# Substitutions in a minibinder designed against flagellar protein FliT

The target is the flagellar protein FliT from Saccharospirillum, possibly a single domain of it. The site combines a helical face with an extended strand at the C terminus.

Target sequence: MAGEAKSEDALVGQARQLIEQGLALQSAPDHSKLLVWDDAVNHLVADINQALASEGFHSRSLQRHLEWLIDLYQNSIAVIAEVRDDQAAKAADLHQQRWEITG

Starting minibinder, 93 residues: DRWRVTIEGGNFIVLQTDRGGLTLILFDLKDYRVTIFARVRGNRITVDVNVRNLDPDSTEPLEIELARATPDNVTLVFRVGGDEATVSLERLR

A model of the two together, with the target as the first chain:
Amino acid sequence: MAGEAKSEDALVGQARQLIEQGLALQSAPDHSKLLVWDDAVNHLVADINQALASEGFHSRSLQRHLEWLIDLYQNSIAVIAEVRDDQAAKAADLHQQRWEITG
Amino acid sequence: DRWRVTIEGGNFIVLQTDRGGLTLILFDLKDYRVTIFARVRGNRITVDVNVRNLDPDSTEPLEIELARATPDNVTLVFRVGGDEATVSLERLR
């Protein structure tokens, strides 16, 4: 019954690789590489969600890597949306919306 | 603070972090990929929605409705043609 702890280690490695790629894209932007990176981040998040659905976060290292990757992704998402903007036929005004709610 | 996420319709991927009060929600609805970032900082909740059209040549428009926006509950409804997805975020205290 070995494998679940290794699964978290594999996910950390994948997150680290995507962090490195994201940092490189900040330094040398490339729109086609950015779209590939976007897809890879979504795939990793899906894999993490599936792998951790019954266990939650058990590794502080995985959580820290994911927070870093998600911050990089959020900083890039506006550029990703702009790259796809000229491809949107009827939904151009729906690429990004923000709501701030205060109590 | 964290959010309880309730999602109806569609396939969803939800990732929450303890640090920074971040909730990330990812899903596809027809030809659209929707990314939601929800952050809690003090008494301020910021909800960012990014919609990306994955097939610009054949897509129906995606409509977003903010159905509820209170300090403890945010509800978003996404519609594309006859398909609908509802995302509810309930603030945990």

All structures and binding outcomes here are predictions, with no experimental measurement behind them.

Initially, the binder's sheet lays hydrophobic side chains against the target's helices, and its fifth strand pairs with target H95 to I101. Each variant is made from the best design so far, the parent sequence, and compared with it. Substituted positions always belong to the binder.

## T35->F

Versus the parent sequence, the T35->F variant is probably the weaker binder. T35 only grazes target Y73 and I77, and the variant cannot be placed reliably on the target. There may be too little room for a phenyl ring.

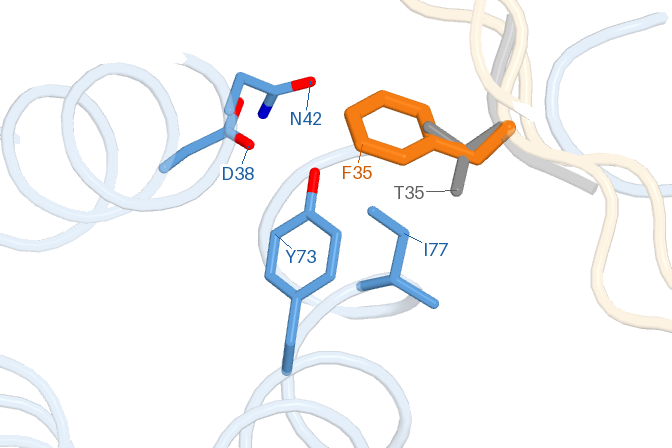
T35->F, superimposed on the parent pose near target Y73 and I77, with the old side chain gray, the new one orange and target residues blue. Throughout, dashed lines are the polar contacts of just the one model drawn; the text counts only contacts that most of the models share.

## L24->I

L24->I is expected to weaken binding. L24 rests against target V45 and I70, whereas the variant has an uncertain binding mode. The two side chains are isomers, so shape probably matters here as well as hydrophobicity.

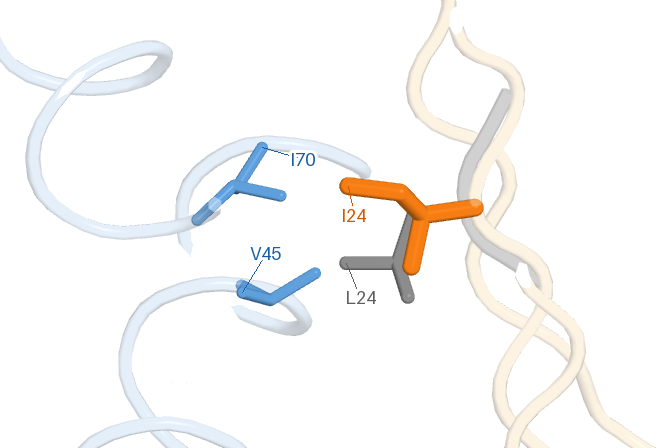
L24->I, superimposed on the parent pose, with target V45 and I70.

## F37->D/R39->N

With F37->D/R39->N, the binder is predicted to hold the target more loosely. F37 covers target Y73, Q74 and I77, while R39 forms a salt bridge to target D71 and a hydrogen bond to Q74. No dependable pose emerges. Losing either the ring or the positive charge could be responsible.

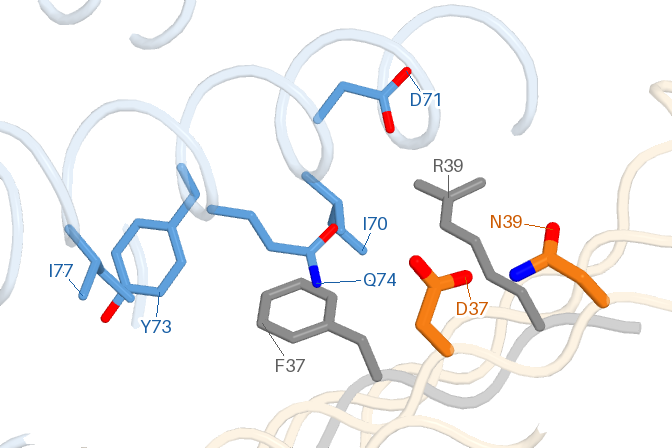
F37->D/R39->N with target I70, D71, Y73, Q74 and I77.

## V49->L/V51->L

Computed affinity following V49->L/V51->L is lower. The valines pair through their backbones with target Q97 and H95, and V49 also touches target W99. The variant's placement is uncertain. Leucine is larger and favors strands less, which may disturb the pairing.

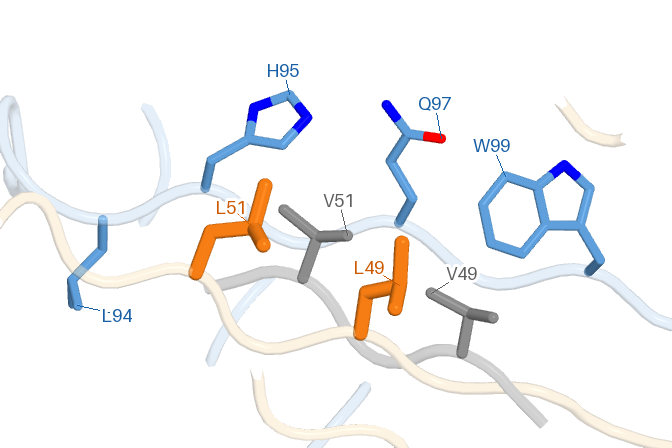
V49->L/V51->L with target L94, H95, Q97 and W99.

## L26->Q/P71->V

Predicted affinity for the L26->Q/P71->V variant goes up. Q26 trades leucine's contact with target V45 for a hydrogen bond to target N42. In a loop, V71 extends proline's contact with target G103 to I101 and T102. Either gain may offset contacts lost elsewhere, and both substitutions are carried forward.

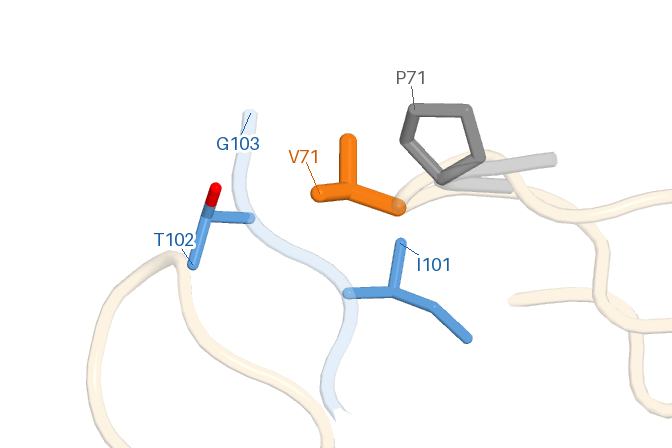
P71->V with target I101, T102 and G103.

## N53->M

The N53->M variant probably binds about as well as its parent. At the end of the pairing strand, N53 only brushes target K90 and D93, and methionine finds no lasting partner. The substitution is not kept.

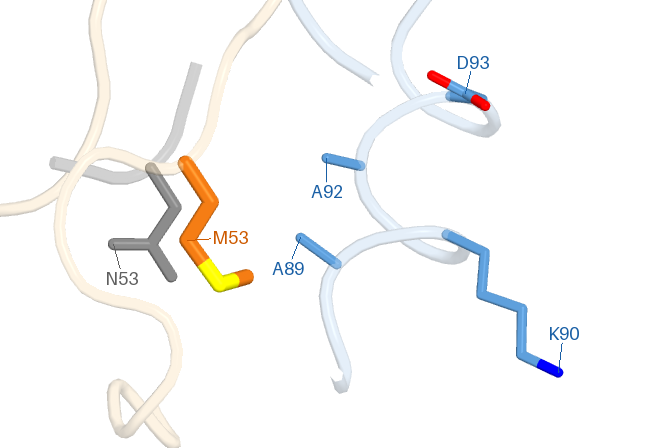
N53->M with target A89, K90, A92 and D93.

## V49->A/L76->F

V49->A/L76->F is expected to leave binding essentially as is. A49 preserves the backbone bond to target Q97, and both positions still touch target W99. The smaller and larger side chains may compensate for each other. The parent is retained.

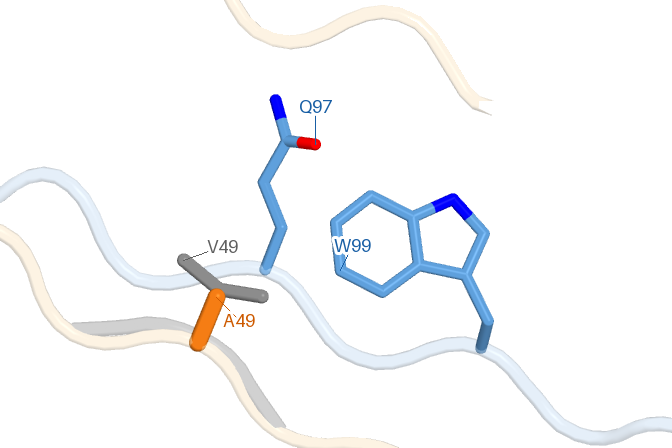
V49->A with target Q97 and W99.

## T23->I

T23->I gives a binder predicted to hold the target much more tightly. Neither residue makes sustained target contact, so the effect is presumably indirect, perhaps through stabilizing the third strand. Nearby, binder N11 and I13 gain contacts with target A46 and V45, while other packing is lost. This variant becomes the parent.

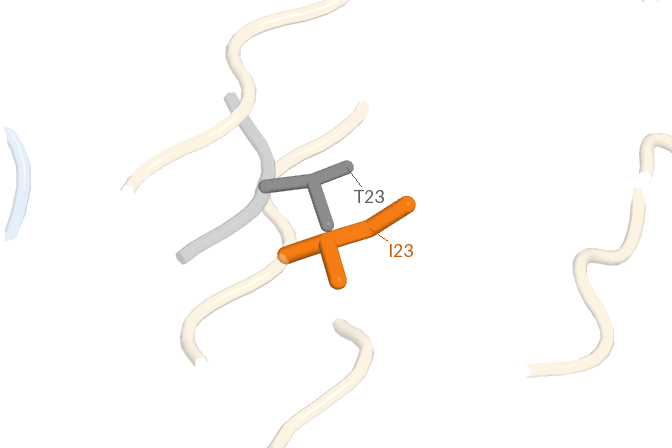
T23->I, with no target residue close enough to draw.

## F12->Y/L24->F/R33->S

Modelled affinity following F12->Y/L24->F/R33->S is far lower, with no reliable pose. In the parent, the F12 backbone bonds to target N49, L24 contacts target I70, and R33 pairs with target D39. Added bulk or the missing salt bridge could explain the decline.

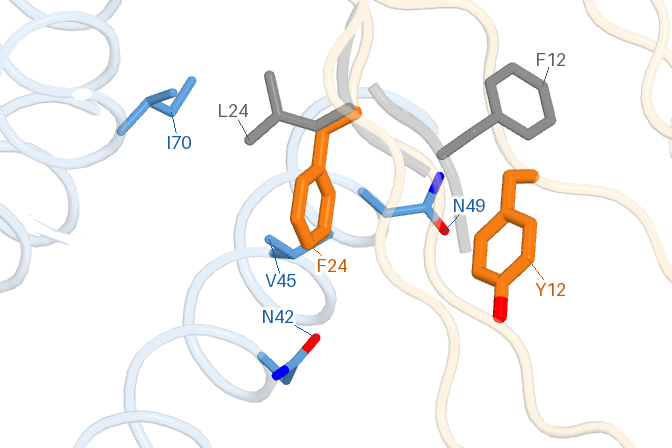
L24->F and F12->Y, superimposed on the parent pose, with target N42, V45, N49 and I70.

## R44->E

Predicted affinity for the R44->E variant drops sharply. Glutamate keeps the contact with target T102 but loses arginine's salt bridge to target E100, which it probably repels. Salt bridges to target R60 and E67 also disappear.

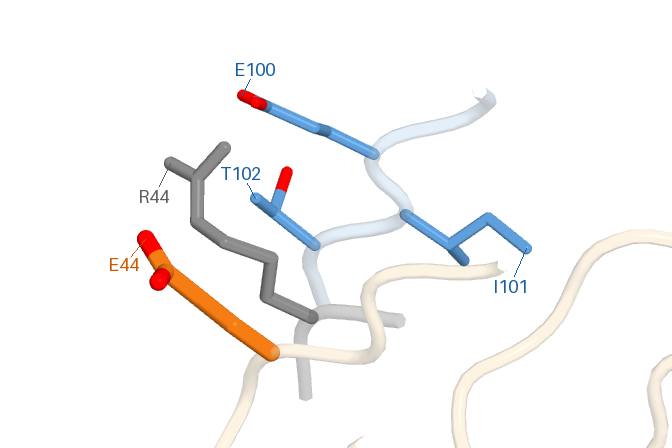
R44->E with target E100, I101 and T102.

## I7->V/V51->T

Versus the parent sequence, the I7->V/V51->T variant is probably the stronger binder. Loop position 7 has no persistent target contact either way, and T51 keeps the backbone bond to target H95. Threonine retains valine's strand-favoring branched shape, but the contacts do not explain the gain. Both substitutions are kept.

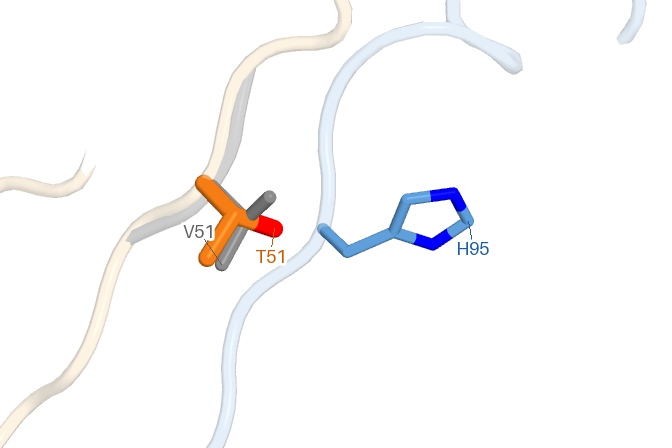
V51->T with target H95.

## D57->R

D57->R is expected to weaken binding. This loop position makes no stable target contact with either charge, so the contacts offer no explanation.

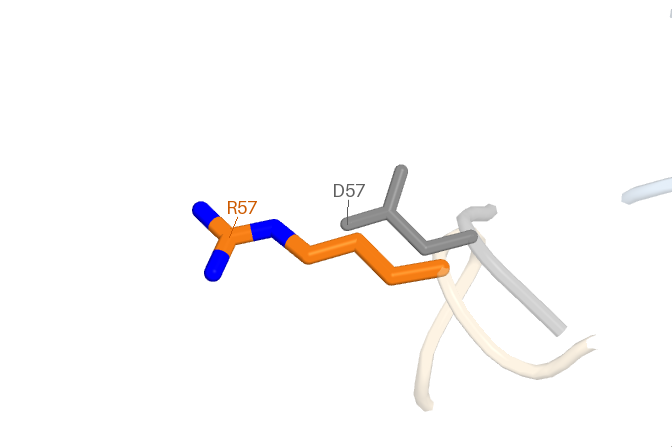
D57->R, with no target residue within drawing range.

## F12->A/L22->Q/R44->Q

The F12->A/L22->Q/R44->Q binder is predicted to engage the target more loosely. A12 loses the backbone bond to target N49, and Q44 barely reaches T102, on which arginine rested. Q22 retains target I70 and hydrogen-bonds to D71 and the E67 backbone, but gives up leucine's contacts with Q63 and L66. The new polar bonds apparently do not repay the combined losses.

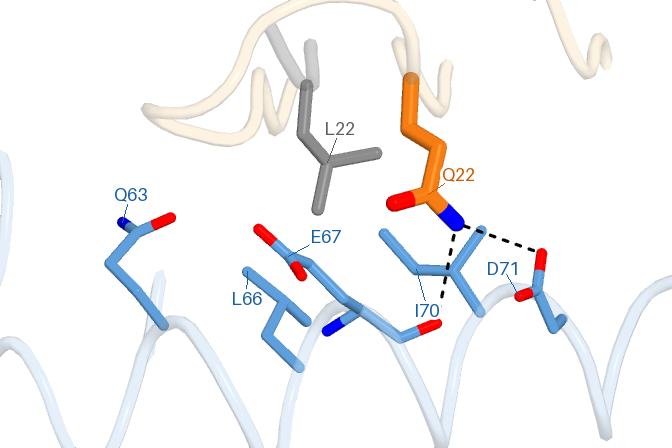
L22->Q with target Q63, L66, E67, I70 and D71.

## F12->Y/D18->G/V71->W

Computed affinity following F12->Y/D18->G/V71->W is much lower, and the binding mode is uncertain. Glycine cannot make D18's salt bridge to target R60, and tryptophan may crowd target I101 to G103, where valine fits. The effect of Y12, at the position bonded to target N49, is again not isolated.

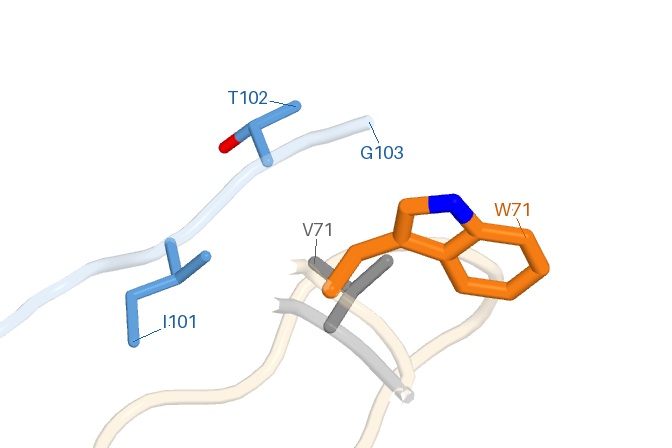
V71->W with target I101, T102 and G103.

## F37->Y

Predicted affinity for the F37->Y variant falls steeply. F37 sits against target I70, Y73 and Q74, and the variant yields no trustworthy pose. Only a hydroxyl is added, suggesting a snug site that tolerates polar groups poorly.

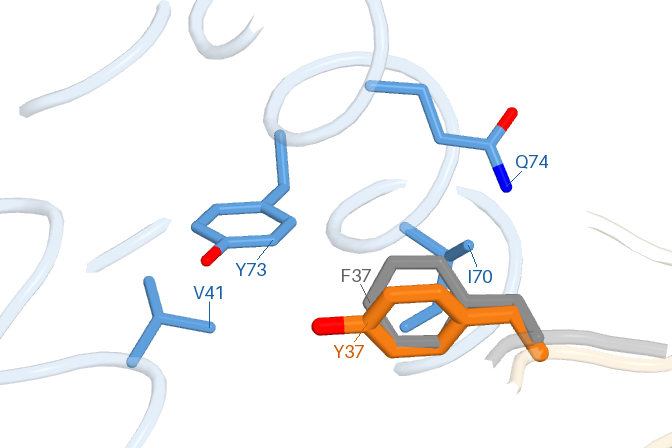
F37->Y with target V41, I70, Y73 and Q74.

## F12->A/N53->L

Versus the parent sequence, the F12->A/N53->L variant is probably a far weaker binder. L53 preserves asparagine's backbone bond and packing with target D93. A12 again loses target N49, and binder N11 loses A46 and N49. This points toward position 12, without isolating it.

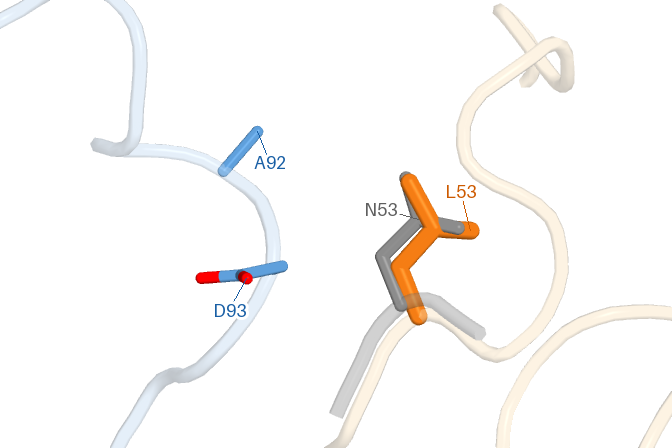
N53->L with target A92 and D93.

## N50->Y/N53->L/D57->R

N50->Y/N53->L/D57->R is expected to improve binding. N50 touches target Y73 and hydrogen-bonds to Q74 and Q96. Y50 keeps the Q96 bond and spreads its ring over Q74, I77, A78 and Q96, bridging helix and strand. L53 maintains the contacts with target D93, and R57 still makes none. Tyrosine is the likeliest contributor, since R57 alone was unfavorable, but it is not tested separately. All three are carried forward.

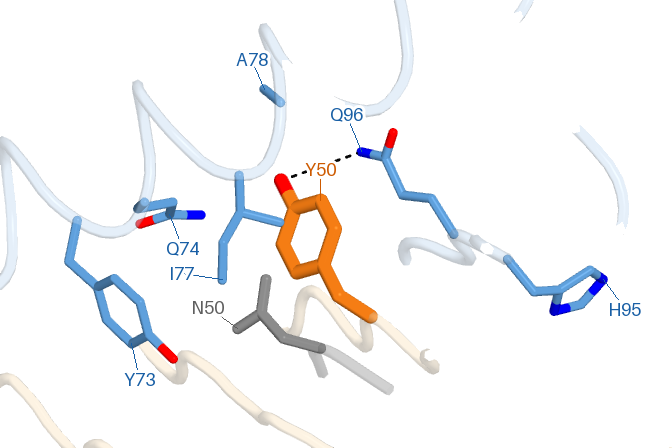
N50->Y with target Y73, Q74, I77, A78, H95 and Q96.

## L22->K/V71->Y

With L22->K/V71->Y, the binder is predicted to grip the target less tightly. K22 retains packing with target E67 and I70 and adds salt bridges to E67 and D71. Y71, however, touches only target G103, losing I101 and T102, and binder N11 and F12 lose target N49. These losses may outweigh the new charge pairs.

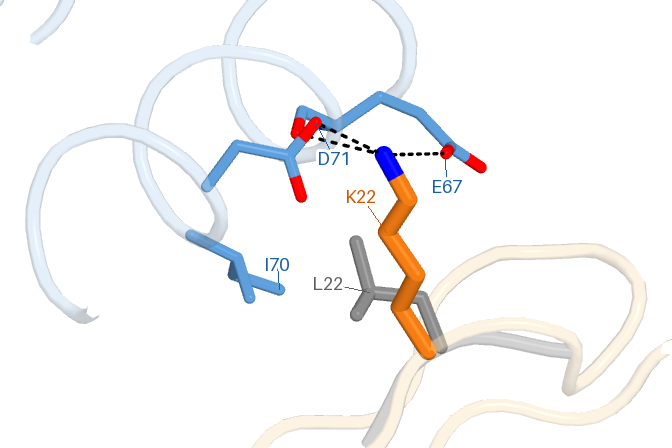
L22->K with target E67, I70 and D71.

## The resulting design

The best design overall is the N50->Y/N53->L/D57->R variant, which inherits I7->V/T23->I/L26->Q/V51->T/P71->V. It has a confidently modelled interface and is predicted to bind far better than the start.

Final sequence: DRWRVTVEGGNFIVLQTDRGGLILIQFDLKDYRVTIFARVRGNRITVDVYTRLLDPRSTEPLEIELARATVDNVTLVFRVGGDEATVSLERLR

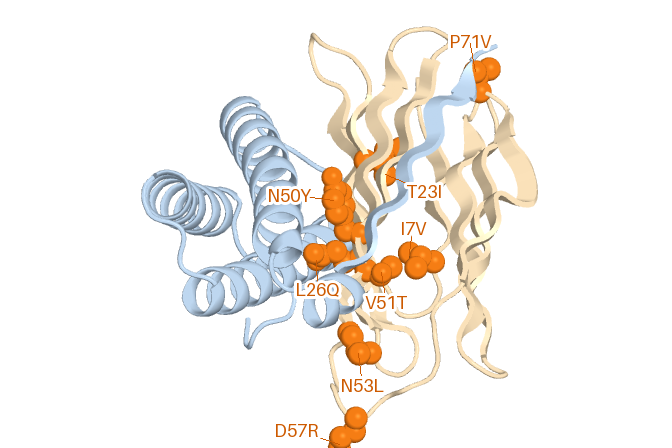
The final complex, with the target pale blue, the binder pale orange and side chains that differ from the start as orange spheres.

## What the target wants from a binder

The predictions favor a binder that pairs its backbone, at positions 43 to 53, with target D93 to G103. Small side chains suit positions 49 and 51, while binder I64, L66 and L76 cover target W99. V71 fits the strand's end, and both variants with an aromatic residue there fare worse.

On the helices, the predictions favor closely fitted hydrophobic residues: binder I13 at target V45, L22 and L24 at I70, and F37 across I70 to I77. Even isoleucine at 24 or tyrosine at 37 is disfavored, as is phenylalanine at 35. The best design also has binder Q26 bonding to target N42 and Y50 spanning helix and strand.

Positive charges suit the acidic rim: binder R33 and R52 at target D38 and D39, R19 and R39 at D71, and R44 at E100, where a negative charge is best avoided. Finally, the predictions favor keeping binder F12, since every variant replacing it declines, albeit alongside other changes, and I23, which helps without steadily touching the target.